# Side-chain changes in a minibinder for a GIY-YIG nuclease family protein

The target was a bacterial protein of the GIY-YIG nuclease family. Its binding site combined a largely hydrophobic helical surface with a neighbouring strand bearing aromatic and acidic side chains.

Target sequence: MFFVYILKCADGSYYTGQTDNLERRVNEHRHGTYCAYTSQRRPIELVFSEAFESRHAALSAEQQIKGWSRAKKEALIEGDFDRISKLASRKKA

Starting sequence of the 84-residue binder: QARRYRGSPAARRRAARYLERFIRQALPEPALREMMREFGVDSIEGLLAAARRHPERFSRLVLRHVKHPLVRQILASMLRRILQ

In silico complex, binder last:
Amino acid sequence: MFFVYILKCADGSYYTGQTDNLERRVNEHRHGTYCAYTSQRRPIELVFSEAFESRHAALSAEQQIKGWSRAKKEALIEGDFDRISKLASRKKA
Amino acid sequence: QARRYRGSPAARRRAARYLERFIRQALPEPALREMMREFGVDSIEGLLAAARRHPERFSRLVLRHVKHPLVRQILASMLRRILQ
């Protein structure tokens, strides 16, 4: 399984990542290893994760979500899929 | 659910809120009425209970009303995990 996840950082910013081992990767972020961005913004909180069947699907989803506005990321975190669909269709045609 | 990160109590609560929010807010009323008819229930709470009894059918009906490809993929994965 491959995972896409979002961390909420101490400064309120969001970090989007992809991994094949969610627990290990989140622990790496908590300990400040292998990622300068989140290391400097600890503590972090895992606020979203979802499994994908293939690496390609997970990488594609990560790239899309990483480019989303703060509002769309927050809608995803809250489970407001209607708001995501509405926002996603407006600007990116 | 030691098999996945989402086994923690917090992760399960988030997943449950996602499903409830989606049913209450994201489904258009005609779609919600269709789903209640399909499962023979008359309330959102009844629909949530039916979803746990018939997860594959519930997921198919939900996804019929979602057009955004990434949202469909995320929702399909989430429903499979939540409703197992």

All structures and effects on binding described here came from computation, not experiment.

Initially, binder helix 5 supplied most of the interface: L70, V71, I74 and L75 met hydrophobic target side chains, while S77, M78 and R81 engaged target E50 on the strand. Binder helix 1 lay against the target between L76 and D82. Each step modified the parent sequence, meaning the best design up to that point.

## Step 1: R6->A, A26->T, Q73->F

With R6->A, A26->T and Q73->F, binding was expected to decrease relative to the parent sequence. Binder A26 had rested against target D82, and binder Q73 against target F52, while loop residue R6 had no steady partner. Added bulk at either contact may have been unfavourable, but the variant could not be placed reliably on the target. The parent was kept.

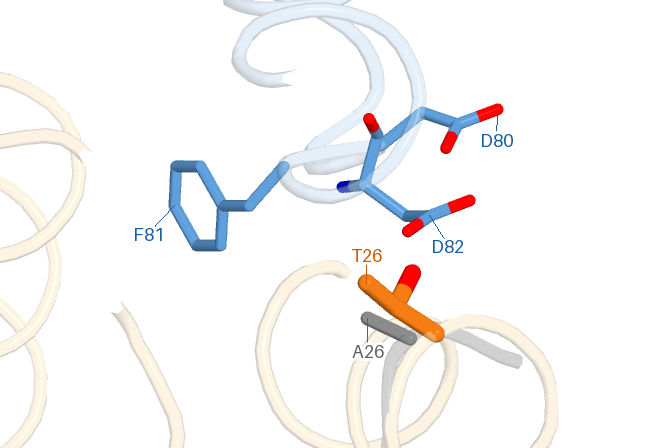
A26->T is overlaid on the parent pose near target D80, F81 and D82, with the old side chain gray, the new one orange and target residues blue. The close-ups each come from a single predicted structure, whose polar contacts are dashed; the text counts only contacts that most of the models share.

## Step 2: R4->S, L70->Q, V71->I, R81->Q

R4->S, L70->Q, V71->I and R81->Q appeared to impair predicted binding and were discarded. Binder L70 had nestled among target A61, Q64, I65 and W68, and binder R81 had formed a salt bridge with target E50. Glutamine made the first position polar and the second neutral. Either could have been costly, although no dependable binding geometry emerged to show it.

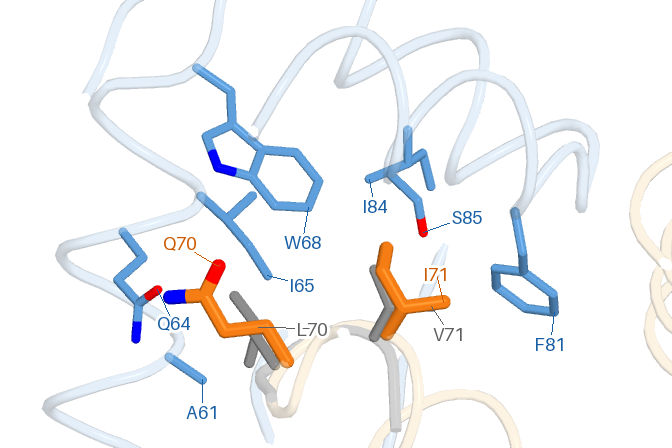
L70->Q and V71->I are overlaid on the parent pose beside target I65, W68, F81 and I84.

## Step 3: R14->F, A26->S, M78->I

For R14->F, A26->S and M78->I, modelled binding strength shrank, so the parent stood. Binder M78 had leaned on target F81, with its backbone hydrogen-bonded to target E50. Branched isoleucine may have fitted less easily than flexible methionine, but the new contacts were uncertain and no change was isolated.

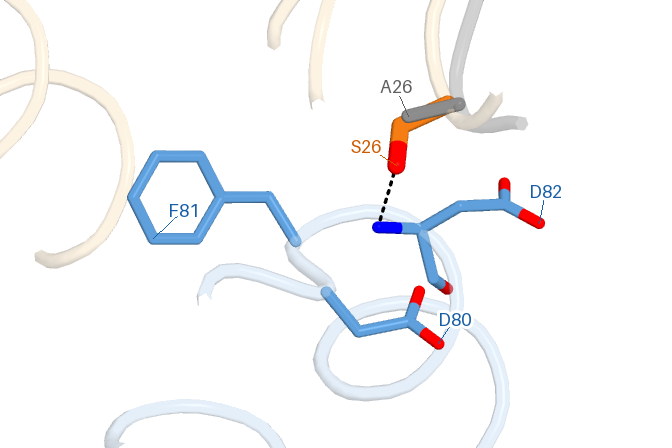
A26->S is shown near target D80, F81 and D82.

## Step 4: R21->V, L70->T, I74->F

The R21->V, L70->T, I74->F variant showed reduced predicted binding and was dropped. Binder R21 had hydrogen-bonded to the backbone of target E78, which a valine side chain cannot do. Binder I74 had fitted among target F48, E50, L76 and F81. Phenylalanine might have crowded that space while threonine offered less hydrophobic surface at position 70, though the variant's placement was unresolved.

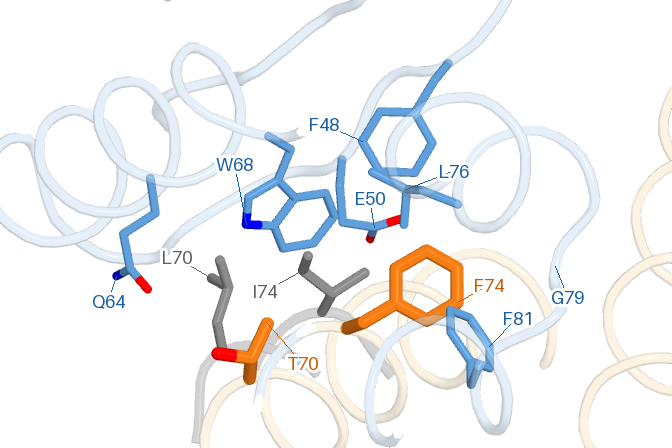
L70->T and I74->F are overlaid on the parent pose among target F48, W68, L76 and F81.

## Step 5: E38->A, Q73->E, S77->E, M78->Y

For E38->A, Q73->E, S77->E and M78->Y, the computed binding outlook was likely negative. Binder S77 had hydrogen-bonded to target E50 and the backbone of target A51. The variant put two acids and a large ring on the helix facing that strand, but without a trustworthy complex their effects could not be separated. None was carried forward.

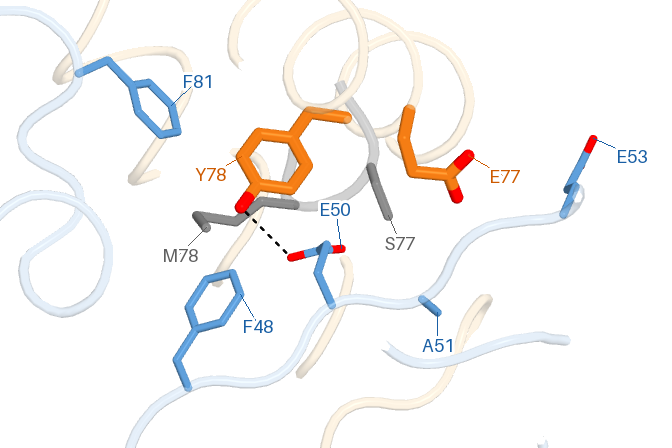
S77->E and M78->Y appear with target F48, E50, A51, E53 and F81.

## Step 6: Y5->F, R21->M, Q73->L, I74->V

Once Y5->F, R21->M, Q73->L and I74->V were introduced, binding was expected to fall below that of the parent, which was retained. Binder Y5 had contacted target L22 and L46, and phenylalanine preserved its ring. Losing the hydrogen bond from binder R21 or shortening the well-surrounded I74 were plausible costs, but the new interface remained undefined.

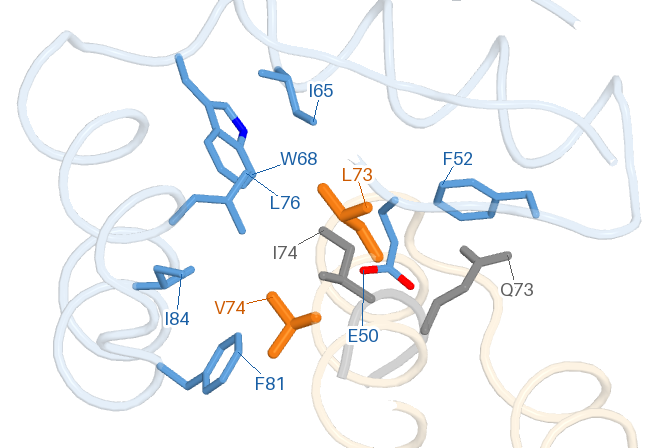
Q73->L and I74->V are shown with target E50, F52, L76 and F81.

## Step 7: R6->K, S77->L, M78->F

R6->K, S77->L and M78->F appeared to weaken modelled binding and were set aside. Leucine removed the binder hydroxyl beside target E50 and A51, and phenylalanine added a rigid ring near target F81. No reliable arrangement was found, but nonpolar groups may have been poor partners for the strand's carboxylate and backbone.

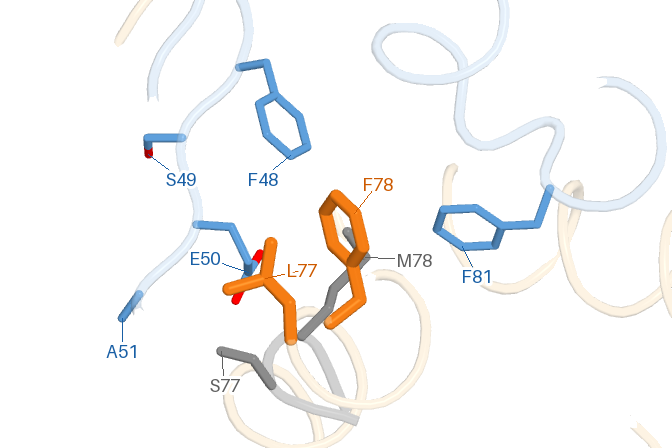
S77->L and M78->F are overlaid on the parent pose near target F48, E50, A51 and F81.

## Step 8: R4->N, R21->K, L70->F

With R4->N, R21->K and L70->F, predicted binding strength declined, leaving the parent in place. Binder R4 had only grazed target M1, and lysine conserved the charge at binder position 21. This suggested that an aromatic ring fitted less well than leucine beside target I65 and W68, although the variant's contacts could not be established.

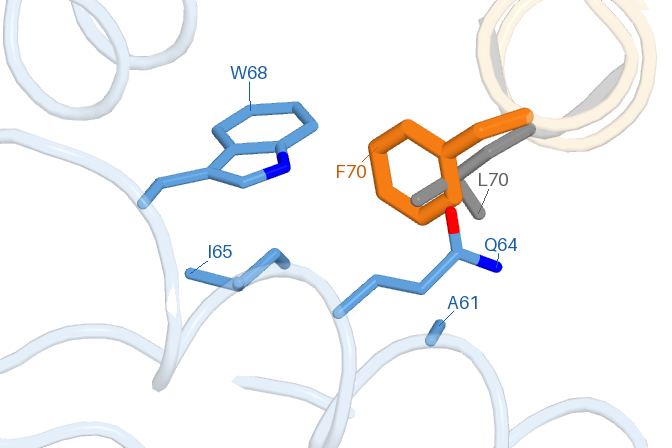
L70->F is shown among target A61, Q64, I65 and W68.

## Step 9: Y18->R, M35->L, M78->A, L83->Q

The Y18->R, M35->L, M78->A, L83->Q variant showed weaker computed binding and was not kept. Binder Y18 had lain along target I77, E78 and G79, hydrogen-bonding to the backbone of target L76 and I77. Alanine also removed most of the binder side chain that had met target F81 from position 78. The modelled complex was too uncertain to identify the cause.

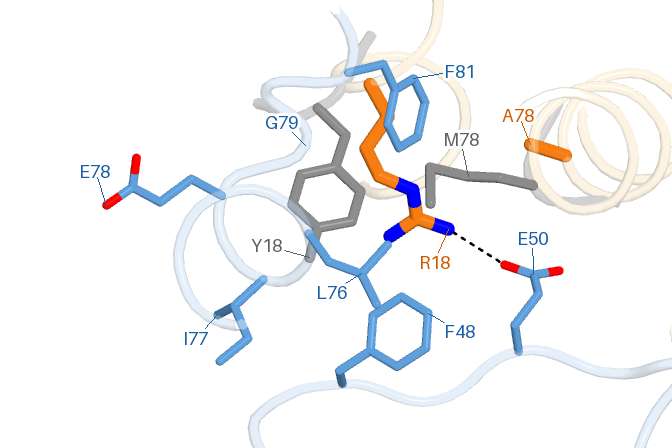
Y18->R and M78->A appear with target E50, L76, I77, E78 and F81.

## Step 10: Y18->K, L61->I, K67->D, M78->R

For Y18->K, L61->I, K67->D and M78->R, the predicted binding outlook was likely positive, and all four entered the parent sequence. At binder position 78, arginine gave up methionine's contact with target F81 to lie against target E50 and form a salt bridge. Binder K18, I61 and D67 had no steady partners.

The binder also shifted, and helix 1 lost the contacts made by Y18, R21, F22 and A26. The new charge pair may have outweighed those losses, although it was not tested alone.

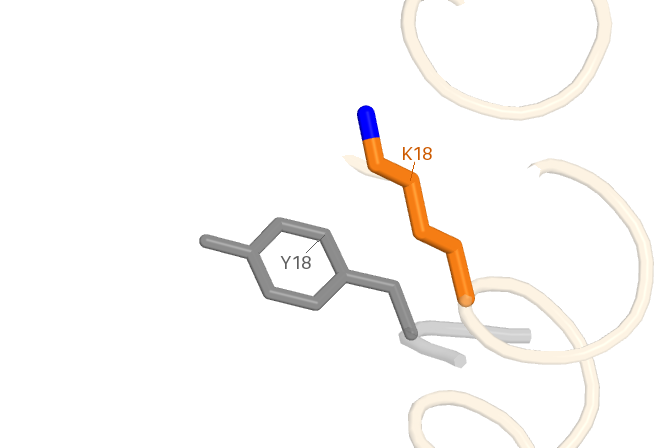
Y18->K is shown with the old binder overlaid on the new pose and no target residue close enough to draw.

## Step 11: E29->R, L70->P, R78->M

After E29->R, L70->P and R78->M, binding was expected to decrease sharply, and the parent was retained. Methionine could not preserve the salt bridge to target E50. Proline, which lacks a backbone amide hydrogen, may also have disturbed helix 5 while removing leucine's fit against target I65 and W68. No credible docking was obtained.

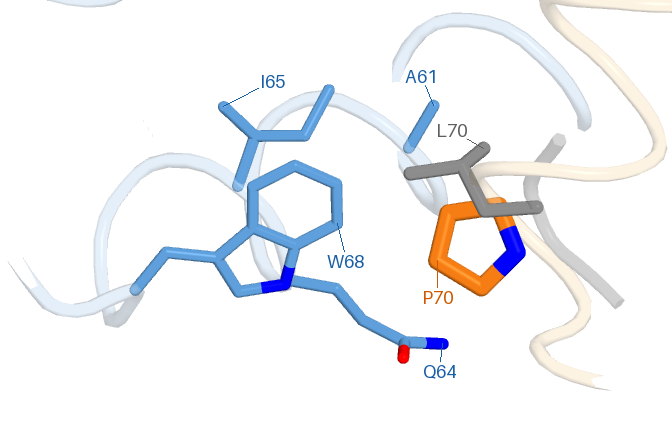
L70->P appears beside target A61, Q64, I65 and W68.

## Step 12: L70->W, Q73->S, I74->F, R81->A

L70->W, Q73->S, I74->F and R81->A appeared to impair predicted binding severely and were rejected. In the shifted parent, binder I74 lay against target E50 and F52. Large rings at binder positions 70 and 74 may have crowded the interface, while alanine eliminated a salt bridge to target E50. The variant had no well-defined bound position.

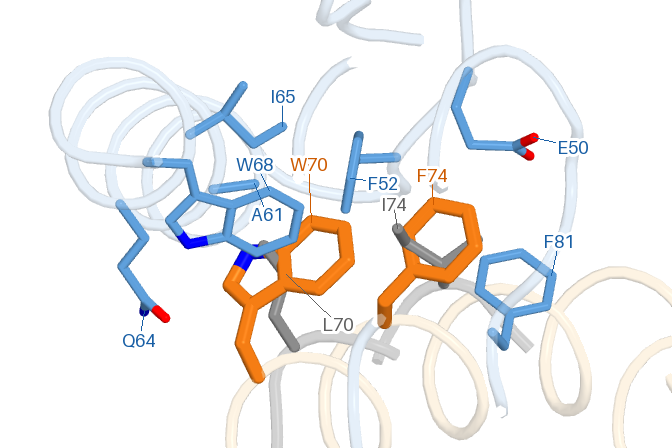
L70->W and I74->F are shown with target E50, F52, I65, W68 and F81.

## Step 13: V71->L, Q73->W, S77->F

For V71->L, Q73->W and S77->F, computed binding strength fell, so the parent remained. Binder V71 had sat against target F81 and I84, while binder Q73 met target F52 and binder S77 only brushed the strand. All three replacements were larger, suggesting crowding, but their contacts could not be assigned.

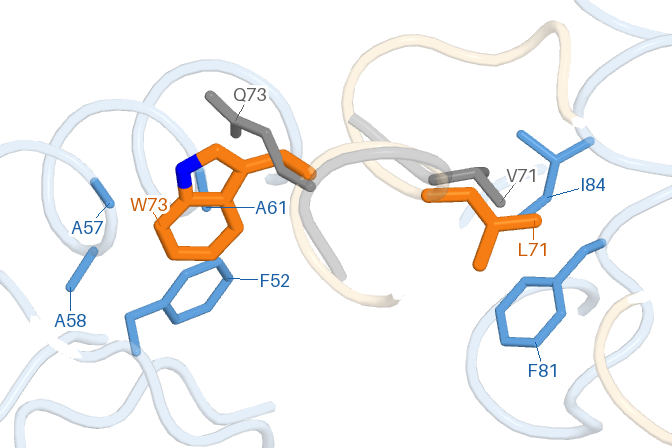
V71->L and Q73->W are overlaid on the parent pose near target F52, A57, F81 and I84.

## Step 14: A26->S, L75->F, S77->E

The A26->S, L75->F, S77->E variant showed improved predicted binding and became the parent. The longer binder E77 reached target F52 and hydrogen-bonded to the backbone of target E53. Binder F75 kept leucine's contact with target F81, now pairing two aromatic rings. Binder position 26 still only skimmed that residue, and binder L70 lost its packing against target Q64.

A26->S and S77->E had both appeared in rejected variants, showing why a combination's result cannot be assigned to each member.

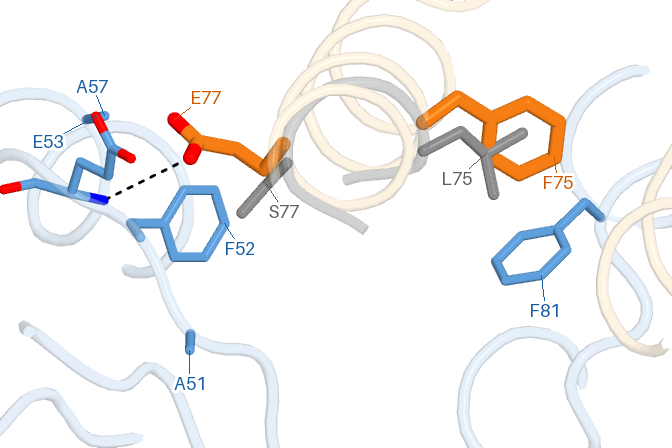
S77->E and L75->F appear with target A51, F52, E53, A57 and F81.

## Step 15: S26->L, E77->V, R80->I

For S26->L, E77->V and R80->I, the modelled binding outlook was strongly negative, and the parent was kept. Binder E77 had bonded to the backbone of target E53, while binder R80 formed a salt bridge with its side chain. Valine and isoleucine could supply neither interaction and favour helices less. These were plausible causes, although the variant's geometry was unsettled.

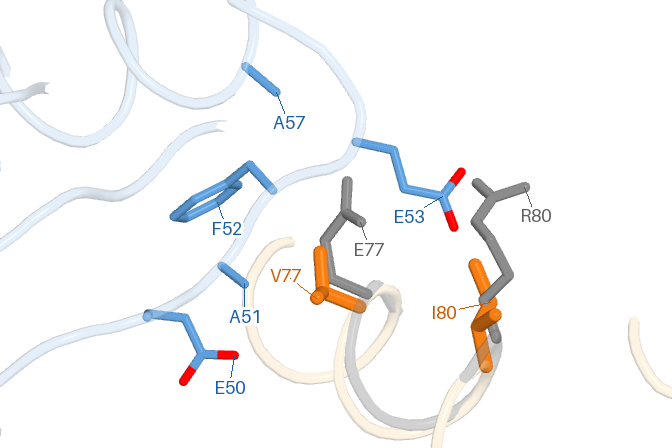
E77->V and R80->I are shown near target E50, F52 and E53.

## Step 16: Q25->T, M35->L, H68->V

With Q25->T, M35->L and H68->V, binding was expected to increase greatly, and all three were adopted. Binder loop residue H68 had touched target W68 and I84, whereas valine kept only the I84 contact. Binder T25 and L35 made no lasting target contacts.

Elsewhere, binder S26 settled against target F81, binder D67 hydrogen-bonded to target S85, and the backbone of binder L70 hydrogen-bonded to target Q64. The smaller valine may have let the loop seat better, but the other two changes could have contributed indirectly.

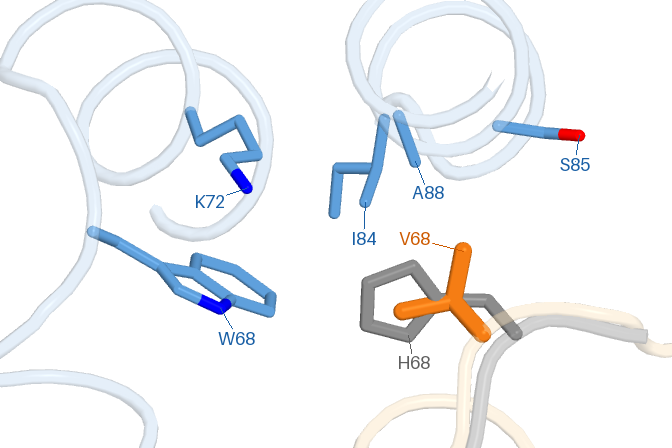
H68->V is shown among target W68, K72, I84, S85 and A88.

## The resulting design

The best design overall came from step 16: QARRYRGSPAARRRAARKLERFIRTSLPEPALRELMREFGVDSIEGLLAAARRHPERFSRIVLRHVDVPLVRQIFAERLRRILQ

It carried Y18->K, Q25->T, A26->S, M35->L, L61->I, K67->D, H68->V, L75->F, S77->E and M78->R. Its interface was modelled with confidence, and its predicted binding far exceeded that of the starting design.

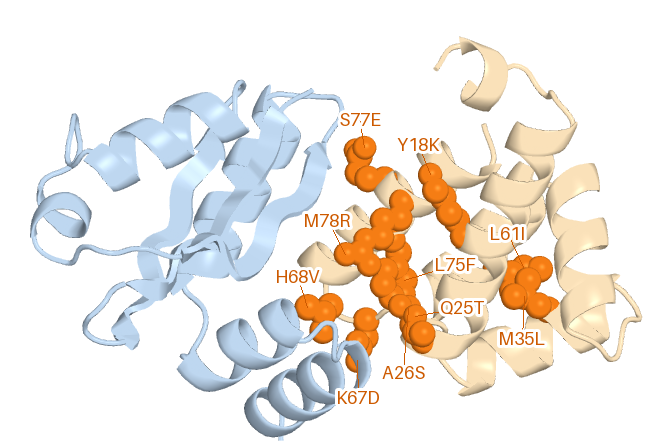
The whole final complex is shown with the target pale blue, the binder pale orange and side chains differing from the start as orange spheres.

## What the target wanted from a binder

The predictions favoured an interface carried by binder helix 5. Its hydrophobic part placed L70 against target A61, I65 and W68, with binder V71 and F75 on target F81. In the adjoining loop, binder V68 met target I84 and binder D67 bonded to target S85.

Along the strand, the predictions favoured long, charged side chains near binder I74: arginines at 78 and 81 for target E50, arginine at 80 for target E53, and glutamate at 77 for the target backbone. Binder Q73 supplied a hydrogen bond to target Q64, while the original helix 1 contacts could be given up.

The predictions disfavoured combinations that replaced binder L70, Q73 or I74, put hydrophobic residues at 77, or removed the arginines facing the target's glutamates, although none of these changes was tested alone.